Shaping a minibinder against a CinA C-terminal domain

The surface that the binder covered was a helical face of a CinA C-terminal domain-containing protein from Pseudomonadota. The start of the target's first helix lay beside its last helix, forming a largely nonpolar patch bordered by polar side chains and loops.

Target sequence: MQTDLALTQQLIKLLKKHKFKVATAESCTGGMLAALLTTYSGSSTWFERGWVTYSNAAKIAELNVAEALINKHGAVSAEVASKMAEGALTASYADLSIAITGIAGPSGGTQEKPVGLVYFAFSMPDKPTSTICKNLTGSRSQIRFMACCEALQGAIDKFKV

Starting binder, 87 residues: DKEEDELIKFVLILVKKYGLDEKKVKKVIKEFDPNDLKSVKAGMEVFIELMDKLDEKGDDENLEKAQNVFSKLYILKKEVERELENQ

Folding the sequences together gives this model.
């Protein structure tokens, strides 16, 4: 399913203006963010690569997320999101990486980490990685879609002073 | 505006078809002000409910259209928020 979003167009304009390539590290969104970013022809101009690290083993093997970090904080955490973004940046030629890890539901939530809890991280060379936490509502499909919207907006915000 | 009328018709047809609260939705539409944050957020919540129902029913074509509108409302929300921060 390809969706033409105004949010995606807004980020692409900024990426092109600054000659940035973006990399994605997705878990709960399952590759939806990468699909949005590649909706338009010529997307290799701004999209470098993406990972779908759906398992903890994939996060460890592909993005160099420490197993101890996952054991300590859980996969759905600011700490793991940060390392996913940093791993994606280090393993690519991107100027910006975007990581998403969360609980899309309908199951998998706890009292402490409910369904709809999603962490985002944004990493750029020589800058501290930033994180955002959101509590999203709706069905699994809507939580995944809303997570992509939040990721796109968070990336847009990296270009603002 | 013909484009706004078509959007309103789209929303109301689907709200009726899928049994959402028509009275609540009509009130949100009637009171919609693109410069008012509460109004924009209310419009976004209508679309969250609509998208959730469209997904539940497997109405993928209308789901894609609703997602497009939601994205525009999200941008509008951010614009209004920026204007309030400058006041």
């Amino acid at each position: 399913m390809q969706t033409d979003l105004a949010l995606t167009q807004q980020l692409i304009k900024l990426l092109k203006k600054h000659k940035f390539k973006v990399a994605t590290a997705e878990s709960c969104t399952g590759g939806m963010l990468a699909a949005l970013l590649t909706t338009y022809s010529g997307s290799s101009t701004w999209f470098e690569r993406g990972w779908v690290t759906y398992s903890n083993a994939a996060k460890i093997a592909e993005l160099n997320v420490a197993e101890a970090l996952i054991n300590k904080h859980g996969a759905v955490s600011a700490e793991v999101a940060s390392k996913m973004a940093e791993g994606a940046l280090t393993a690519s030629y991107a100027d910006l990486s975007i990581a998403i890890t969360g609980i899309a539901g309908p199951s998998g939530g706890t009292q402490e980490k409910p369904v709809g809890l999603v962490y985002f991280a944004f990493s750029m060379p020589d800058k501290p990685t930033s994180t955002i936490c959101k509590n999203l509502t709706g069905s699994r499909s809507q939580i995944r879609f809303m997570a992509c919207c939040e990721a796109l907006q968070g990336a847009i915000d990296k270009f603002k002073v | 505006d013909k484009e706004e009328d078509e959007l309103i018709k789209f929303v109301l047809i689907l709200v009726k078809k899928y049994g959402l609260d028509e009275k609540k939705v009509k009130k949100v539409i009637k009171e919609f002000d693109p410069n008012d944050l509460k109004s924009v957020k209310a419009g976004m919540e209508v679309f969250i409910e609509l998208m959730d129902k469209l997904d539940e029913k497997g109405d993928d074509e209308n789901l894609e259209k609703a997602q497009n509108v939601f994205s525009k409302l999200y941008i509008l929300k951010k614009e209004v928020e920026r204007e309030l921060e400058n006041q």

The binder met this face with helices 3 and 4. From helix 3, I48 and M51 rested on the target's M146 and F145, while D52 and D55 hydrogen-bonded to its S139 and S141. Helix 4 ran from the target's N-terminus across L7 and C149 toward Q153. All structures and binding effects here came from computation, and none was measured. Each mutant was compared with the baseline, the best design up to that point.

1. With K78N, predicted affinity for the target stayed about level. The lysine, late in helix 4, had lain against target Q153. Asparagine kept that contact and added a hydrogen bond to it, as one amide readily does with another. Such a bond may gain little at an edge where water competes for both partners. The starting design remained the baseline.

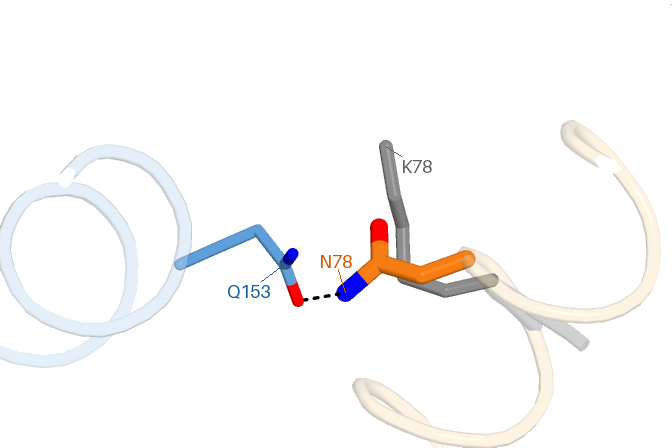
K78N beside target Q153, with the old side chain in gray, the new one in orange and the target's residues in blue. Throughout, dashed lines are the polar contacts of just the one model drawn; the text follows the consensus of the predictions, so the two can differ.

2. The Q67R swap helped binding in the model. On helix 4, glutamine had hydrogen-bonded to target T3 and leaned on F145. Arginine stayed against F145 but bonded to target S141 instead. Its long stem can cover an aromatic ring while its tip donates hydrogen bonds, a combination that probably suited this spot. This mutant became the baseline.

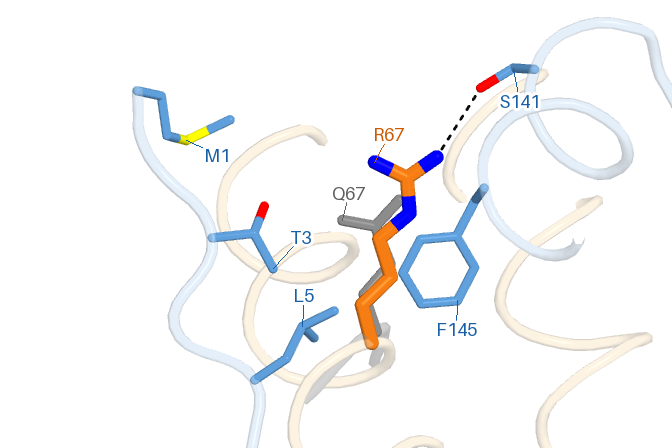
Q67R with target M1, T3, L5, S141 and F145.

3. K78N, now tried alongside R67, was judged an equivalent binder by the calculation. Asparagine again added a hydrogen bond to target Q153, which lysine had only rested against, and again it made no clear difference. The baseline kept K78.

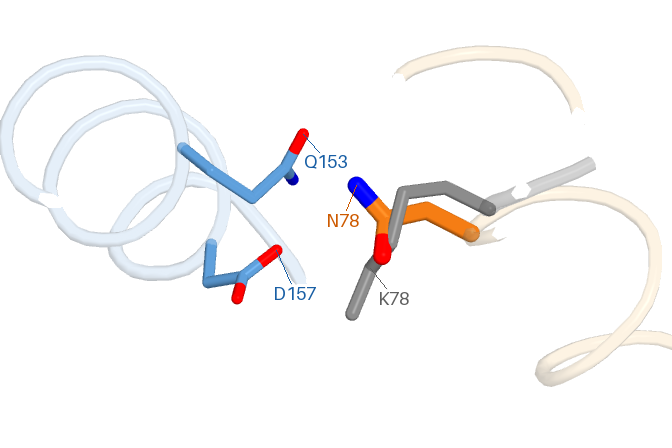
K78N with target Q153 and D157.

4. According to the prediction, the Y74E mutant bound far worse than the baseline. This helix 4 tyrosine had nestled among target L7, C149, E150 and Q153, and hydrogen-bonded to E150. The mutant could not be placed reliably, so its contacts were unknown. Glutamate would remove the ring and bring a negative charge near E150, both plausible reasons for the loss. Y74 stayed.

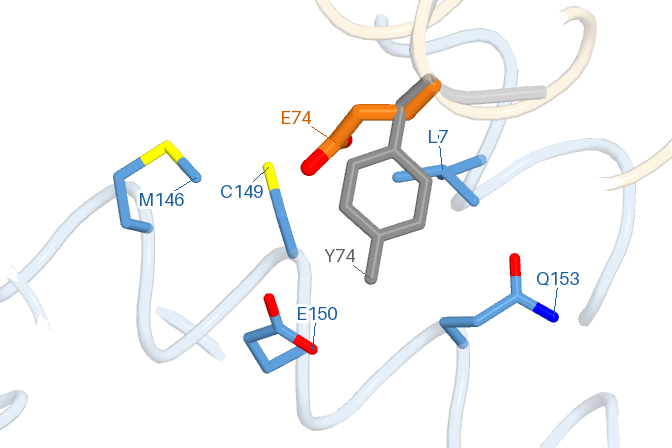
Y74E laid onto the earlier design's pose, with target L7, M146, C149, E150 and Q153.

5. With D55Q, S71A and K72S together, expected affinity fell steeply, and no trustworthy binding mode emerged. D55 on helix 3 had by now only grazed target S139 and S141, and K72 on helix 4 had hardly reached target A6. S71 was more engaged, touching target L5 and hydrogen-bonding to the backbone of A6 and L7. Alanine has no hydroxyl for that job, which made it the natural suspect, although this mutant could not separate the swaps. None was kept.

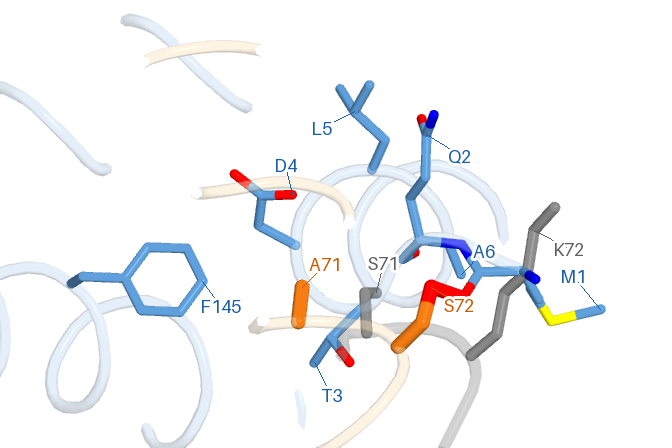
S71A and K72S with target M1 through A6 and F145.

6. The R67S swap badly hurt predicted binding. Arginine had spanned target F145 and S141, whereas the serine mutant had no dependable placement. Serine can form hydrogen bonds, but it was probably much too short to cover the ring or reach S141. The baseline held.

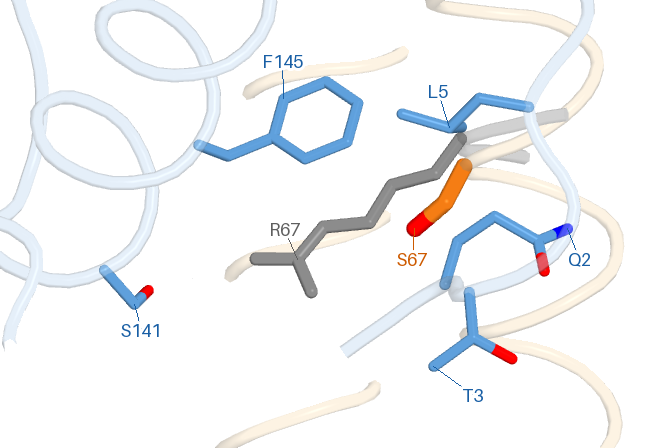
R67S with target Q2, T3, L5, S141 and F145.

7. For the mutant combining M51Y, D60L and K78H, the computed verdict was a severely impaired binder. On helix 3, tyrosine kept the methionine's contacts with target Q142 and F145 and added a hydrogen bond to S141. On helix 4, H78 stayed against target Q153 and bonded to D157, while position 60 made no lasting contact either way. However, binder R67 lost its bond to S141, and binder N68 lost one to the backbone of target D4. The tyrosine may have displaced the arginine from their shared partner, but it was not tested alone. The swaps were dropped.

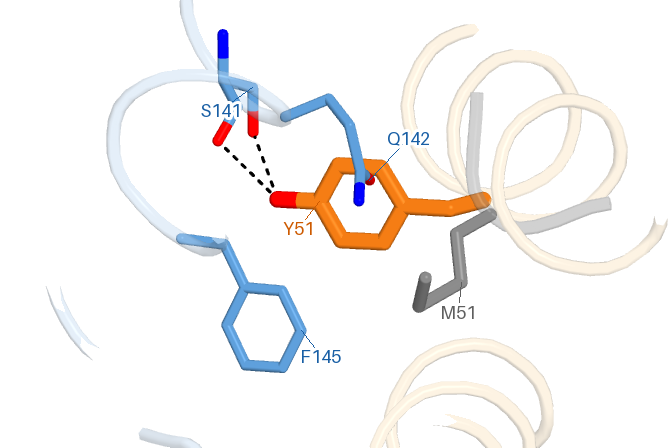
M51Y with target S141, Q142 and F145.

8. The model had the E6K, I75V and K78N mutant binding better than the baseline. Position 6, on helix 1, had no stable contact before or after. On helix 4, valine preserved the isoleucine's contacts with target A6 and L7 and also touched Q10, while N78 now hydrogen-bonded to both Q10 and Q153. Binder D55 gained a bond to target S139 as D52 lost one, and binder M51 and E64 parted from target Q142 and M1, respectively. Since K78N alone had been neutral, the smaller valine perhaps let it reach Q10, though a charge effect from E6K could not be excluded. All three entered the baseline.

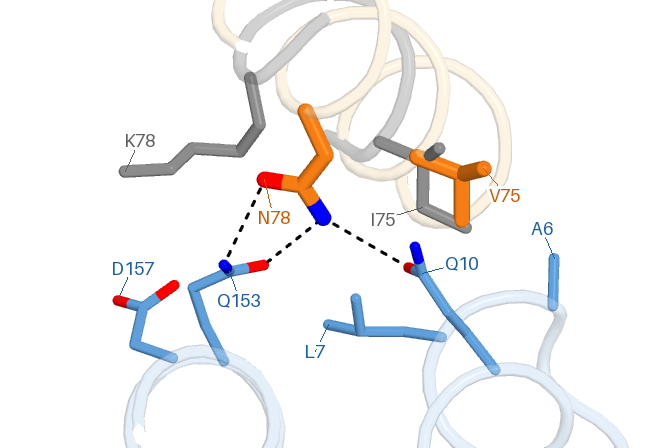
I75V and K78N with target A6, L7, Q10, Q153 and D157.

9. With D52K, predicted affinity rose. The helix 3 aspartate had bonded to the backbone of target S139. Lysine instead hydrogen-bonded to target T137 and lay along T137, G138 and Q142, so its length probably let it cover more of this loop. Farther off, binder E81 gained a salt bridge to target K160, and Y74 lost contact with target C149. K52 was carried forward.

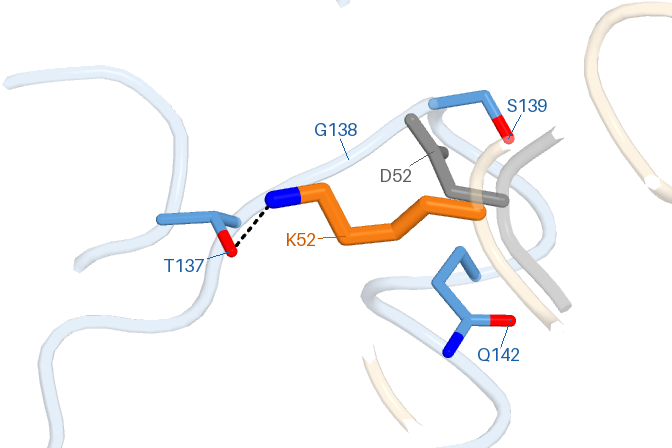
D52K with target T137, G138, S139 and Q142.

10. The combination of R67F, S71M and V75N was very damaging to modelled binding. The binder adopted a different pose, with F67 against target Q142, F145 and M146, M71 against T3, F145 and M146, and N75 bonded to T3. Gone were the bond from R67 to target S141, the hold of S71 on the target backbone, and the contacts of V75 with target A6, L7 and Q10. The new greasy contacts apparently could not replace that arrangement, and the baseline stood.

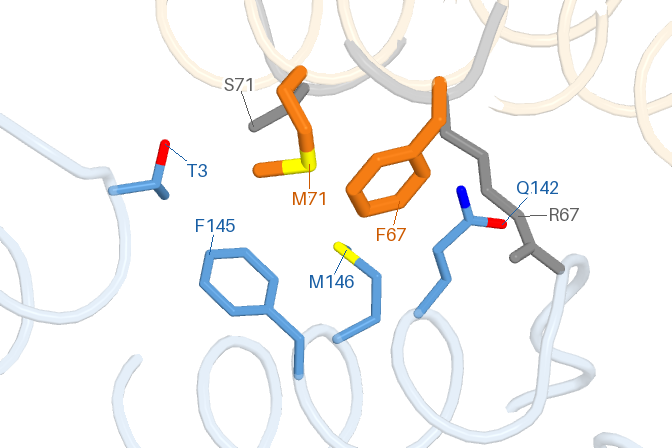
R67F and S71M with target T3, Q142, F145 and M146, the old binder laid onto the new pose.

11. Y74K came out of the calculation as a much weaker binder, with no credible docking position. Tyrosine had touched target L7 and Q153 and bonded to E150. Lysine might in principle have paired with E150, yet it fared badly, as glutamate had. With either charge failing, the likelier explanation was that this site needed the ring's broad, uncharged surface. Y74 was retained.

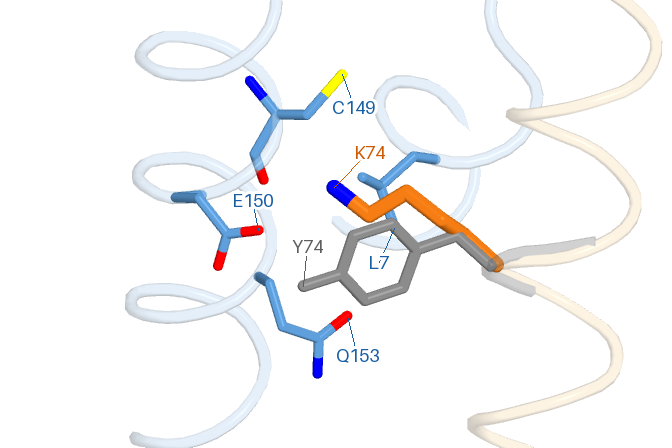
Y74K laid onto the earlier design's pose, with target L7, C149, E150 and Q153.

12. The mutant carrying E64N, N68K and F70M, all on helix 4, was predicted to bind better than the baseline. Position 64 stayed against target Q2, and K68 joined it there, whereas N68 had only brushed target D4 and L5. F70 had pressed against target M146 and C149, but methionine merely skimmed M146, and binder Y74 picked up contacts with both. Removing the phenyl ring may have let the tyrosine settle in, although no single swap could be credited. This became the baseline.

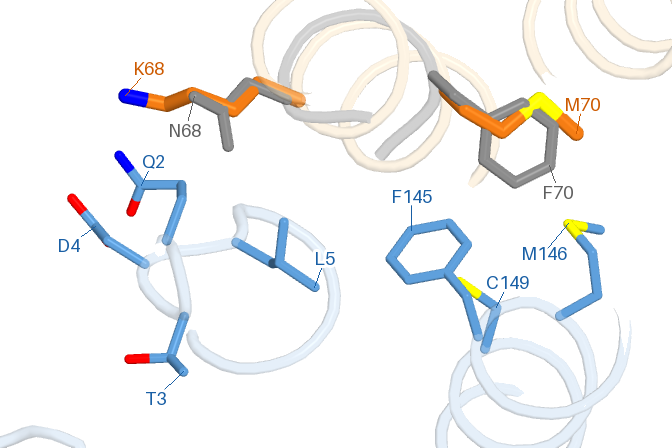
N68K and F70M with target Q2, T3, D4, L5, F145, M146 and C149.

13. With N78F, computed affinity decreased. Asparagine had bonded to target Q10 and Q153, and phenylalanine, unable to do so, lay against target I156 and K160 instead. Binder E85 gained a salt bridge to K160, but binder E81 came close to the like charge of target D157. That repulsion and the lost hydrogen bonds probably outweighed the new contacts. N78 stayed.

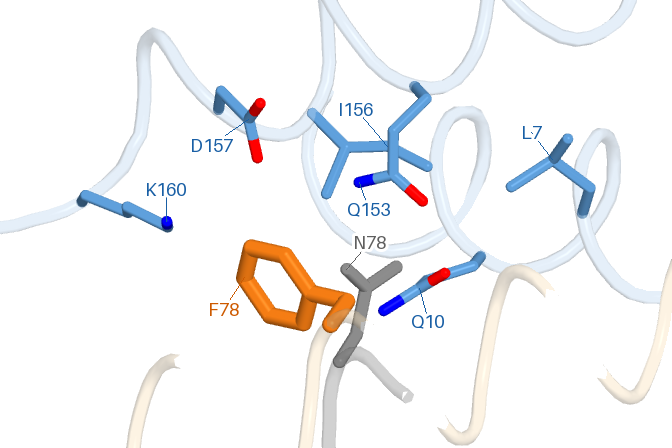
N78F with target L7, Q10, Q153, I156, D157 and K160.

14. The N64E swap was about neutral for predicted binding. The restored glutamate touched target Q2, as asparagine had, and added a hydrogen bond to it. A bond to a probably mobile chain end may be worth little. The result also suggested that the gain in mutant 12 owed more to N68K, F70M or both. The baseline kept N64.

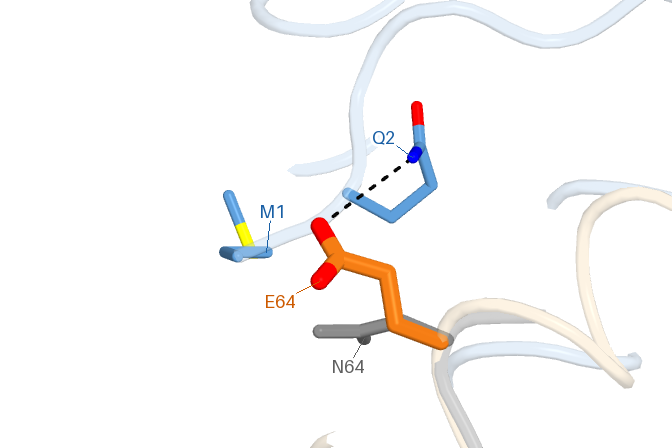
N64E with target M1 and Q2.

15. For S71L, the model's verdict was a greatly impaired binder, which it could not position with any certainty. Serine had sat against target L5 and bonded to the backbone of A6 and L7. Near the start of a helix, backbone NH groups lack their usual partners, and a small hydroxyl can cap them. Leucine offered bulk and no hydroxyl. Losing such a cap would also fit the mutants containing alanine or methionine here. S71 was kept.

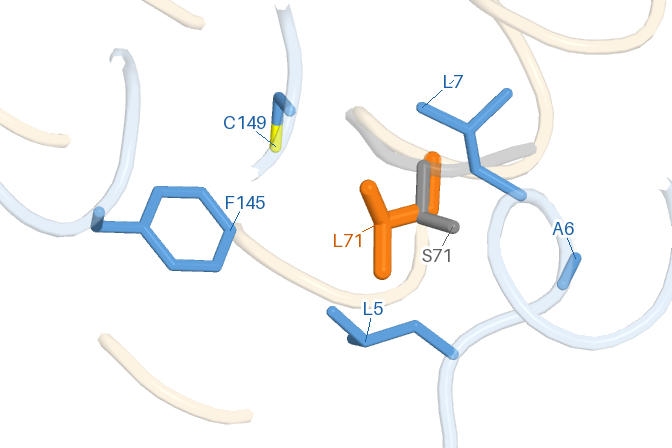
S71L laid onto the earlier design's pose, with target L5, A6, L7, F145 and C149.

16. By the prediction, the R67I mutant bound far more weakly than the baseline. Isoleucine still touched target F145 but could not bond to S141. Binder K52 also lost its hold on target T137 and Q142, and a new bond from the backbone of binder I48 to Q142 did not compensate. Taken with the serine result, this suggested that position 67 needed both reach and a polar tip. The baseline was unchanged.

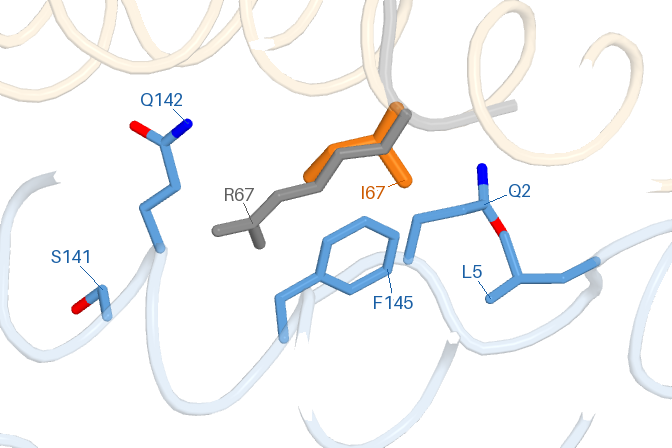
R67I with target Q2, L5, S141, Q142 and F145.

17. With I48S, N64Q and V75Y, expected affinity dropped sharply. On helix 3, serine gave up the isoleucine's contact with target M146. Q64 only grazed target M1 and Q2. Y75 kept target A6 and Q10, bonding to the latter through its backbone, but lost L7. Binder R67 and E79 gained bonds to target Q142 and Q10, respectively, while K52 left Q142. The lost nonpolar contacts were a plausible cause, though the blame could not be divided. None of the swaps was adopted.

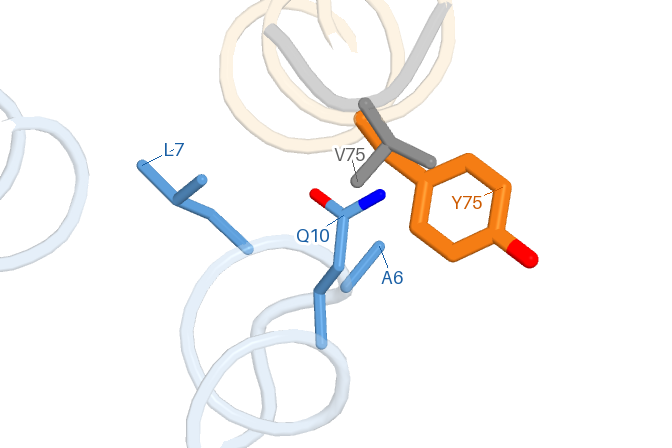
V75Y with target A6, L7 and Q10.

18. Together, D55I, N64R and R67I greatly weakened modelled binding and left the binder without a reliable pose. The isoleucines could not supply the hydrogen bonds that D55 and R67 had made to target S139 and S141, and whether R64 could replace the asparagine against target Q2 was unknown. R67I alone had been very harmful, so little could be learned about the other swaps. The baseline stood.

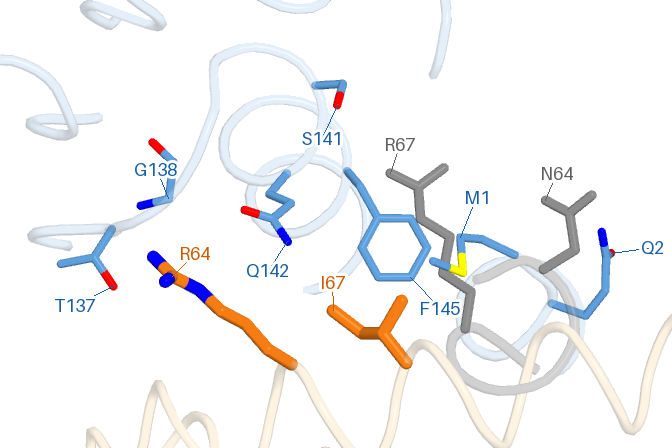
R67I and N64R with target M1, Q2, T137, G138, S141, Q142 and F145.

The best design overall was mutant 12, which carried E6K, D52K, E64N, Q67R, N68K, F70M, I75V and K78N. It was predicted to bind far better than the starting design, with a confidently modelled interface.

Final binder: DKEEDKLIKFVLILVKKYGLDEKKVKKVIKEFDPNDLKSVKAGMEVFIELMKKLDEKGDDENLNKARKVMSKLYVLKNEVERELENQ

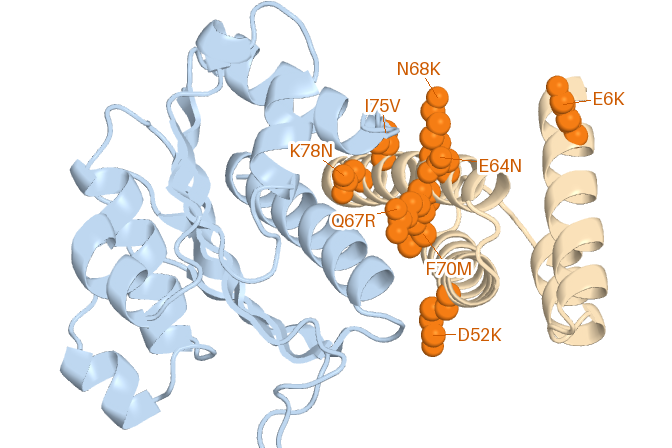
The final complex, with the target in pale blue, the binder in pale orange and the side chains that differ from the start as orange spheres.

The predictions favored a binder built around positions 67, 71 and 74 of helix 4. They preferred a long, polar-tipped arginine at 67 to cover target F145 and reach S141, a small hydroxyl at 71 for the backbone of target A6 and L7, and tyrosine at 74 to lie between target L7 and the last helix while bonding to E150. On helix 3, lysine at 52 suited the loop around target T137.

With less direct evidence, they favored nonpolar side chains at 48, 51 and 75 against target M146, F145 and L7, and an amide at 78 between target Q10 and Q153. Position 64 accepted either asparagine or glutamate. The changes to avoid were a charge at 74, a short or purely nonpolar residue at 67, bulk in place of the hydroxyl at 71, and phenylalanine at 78. Extra hydrogen bonds at the rim did not by themselves improve predicted binding.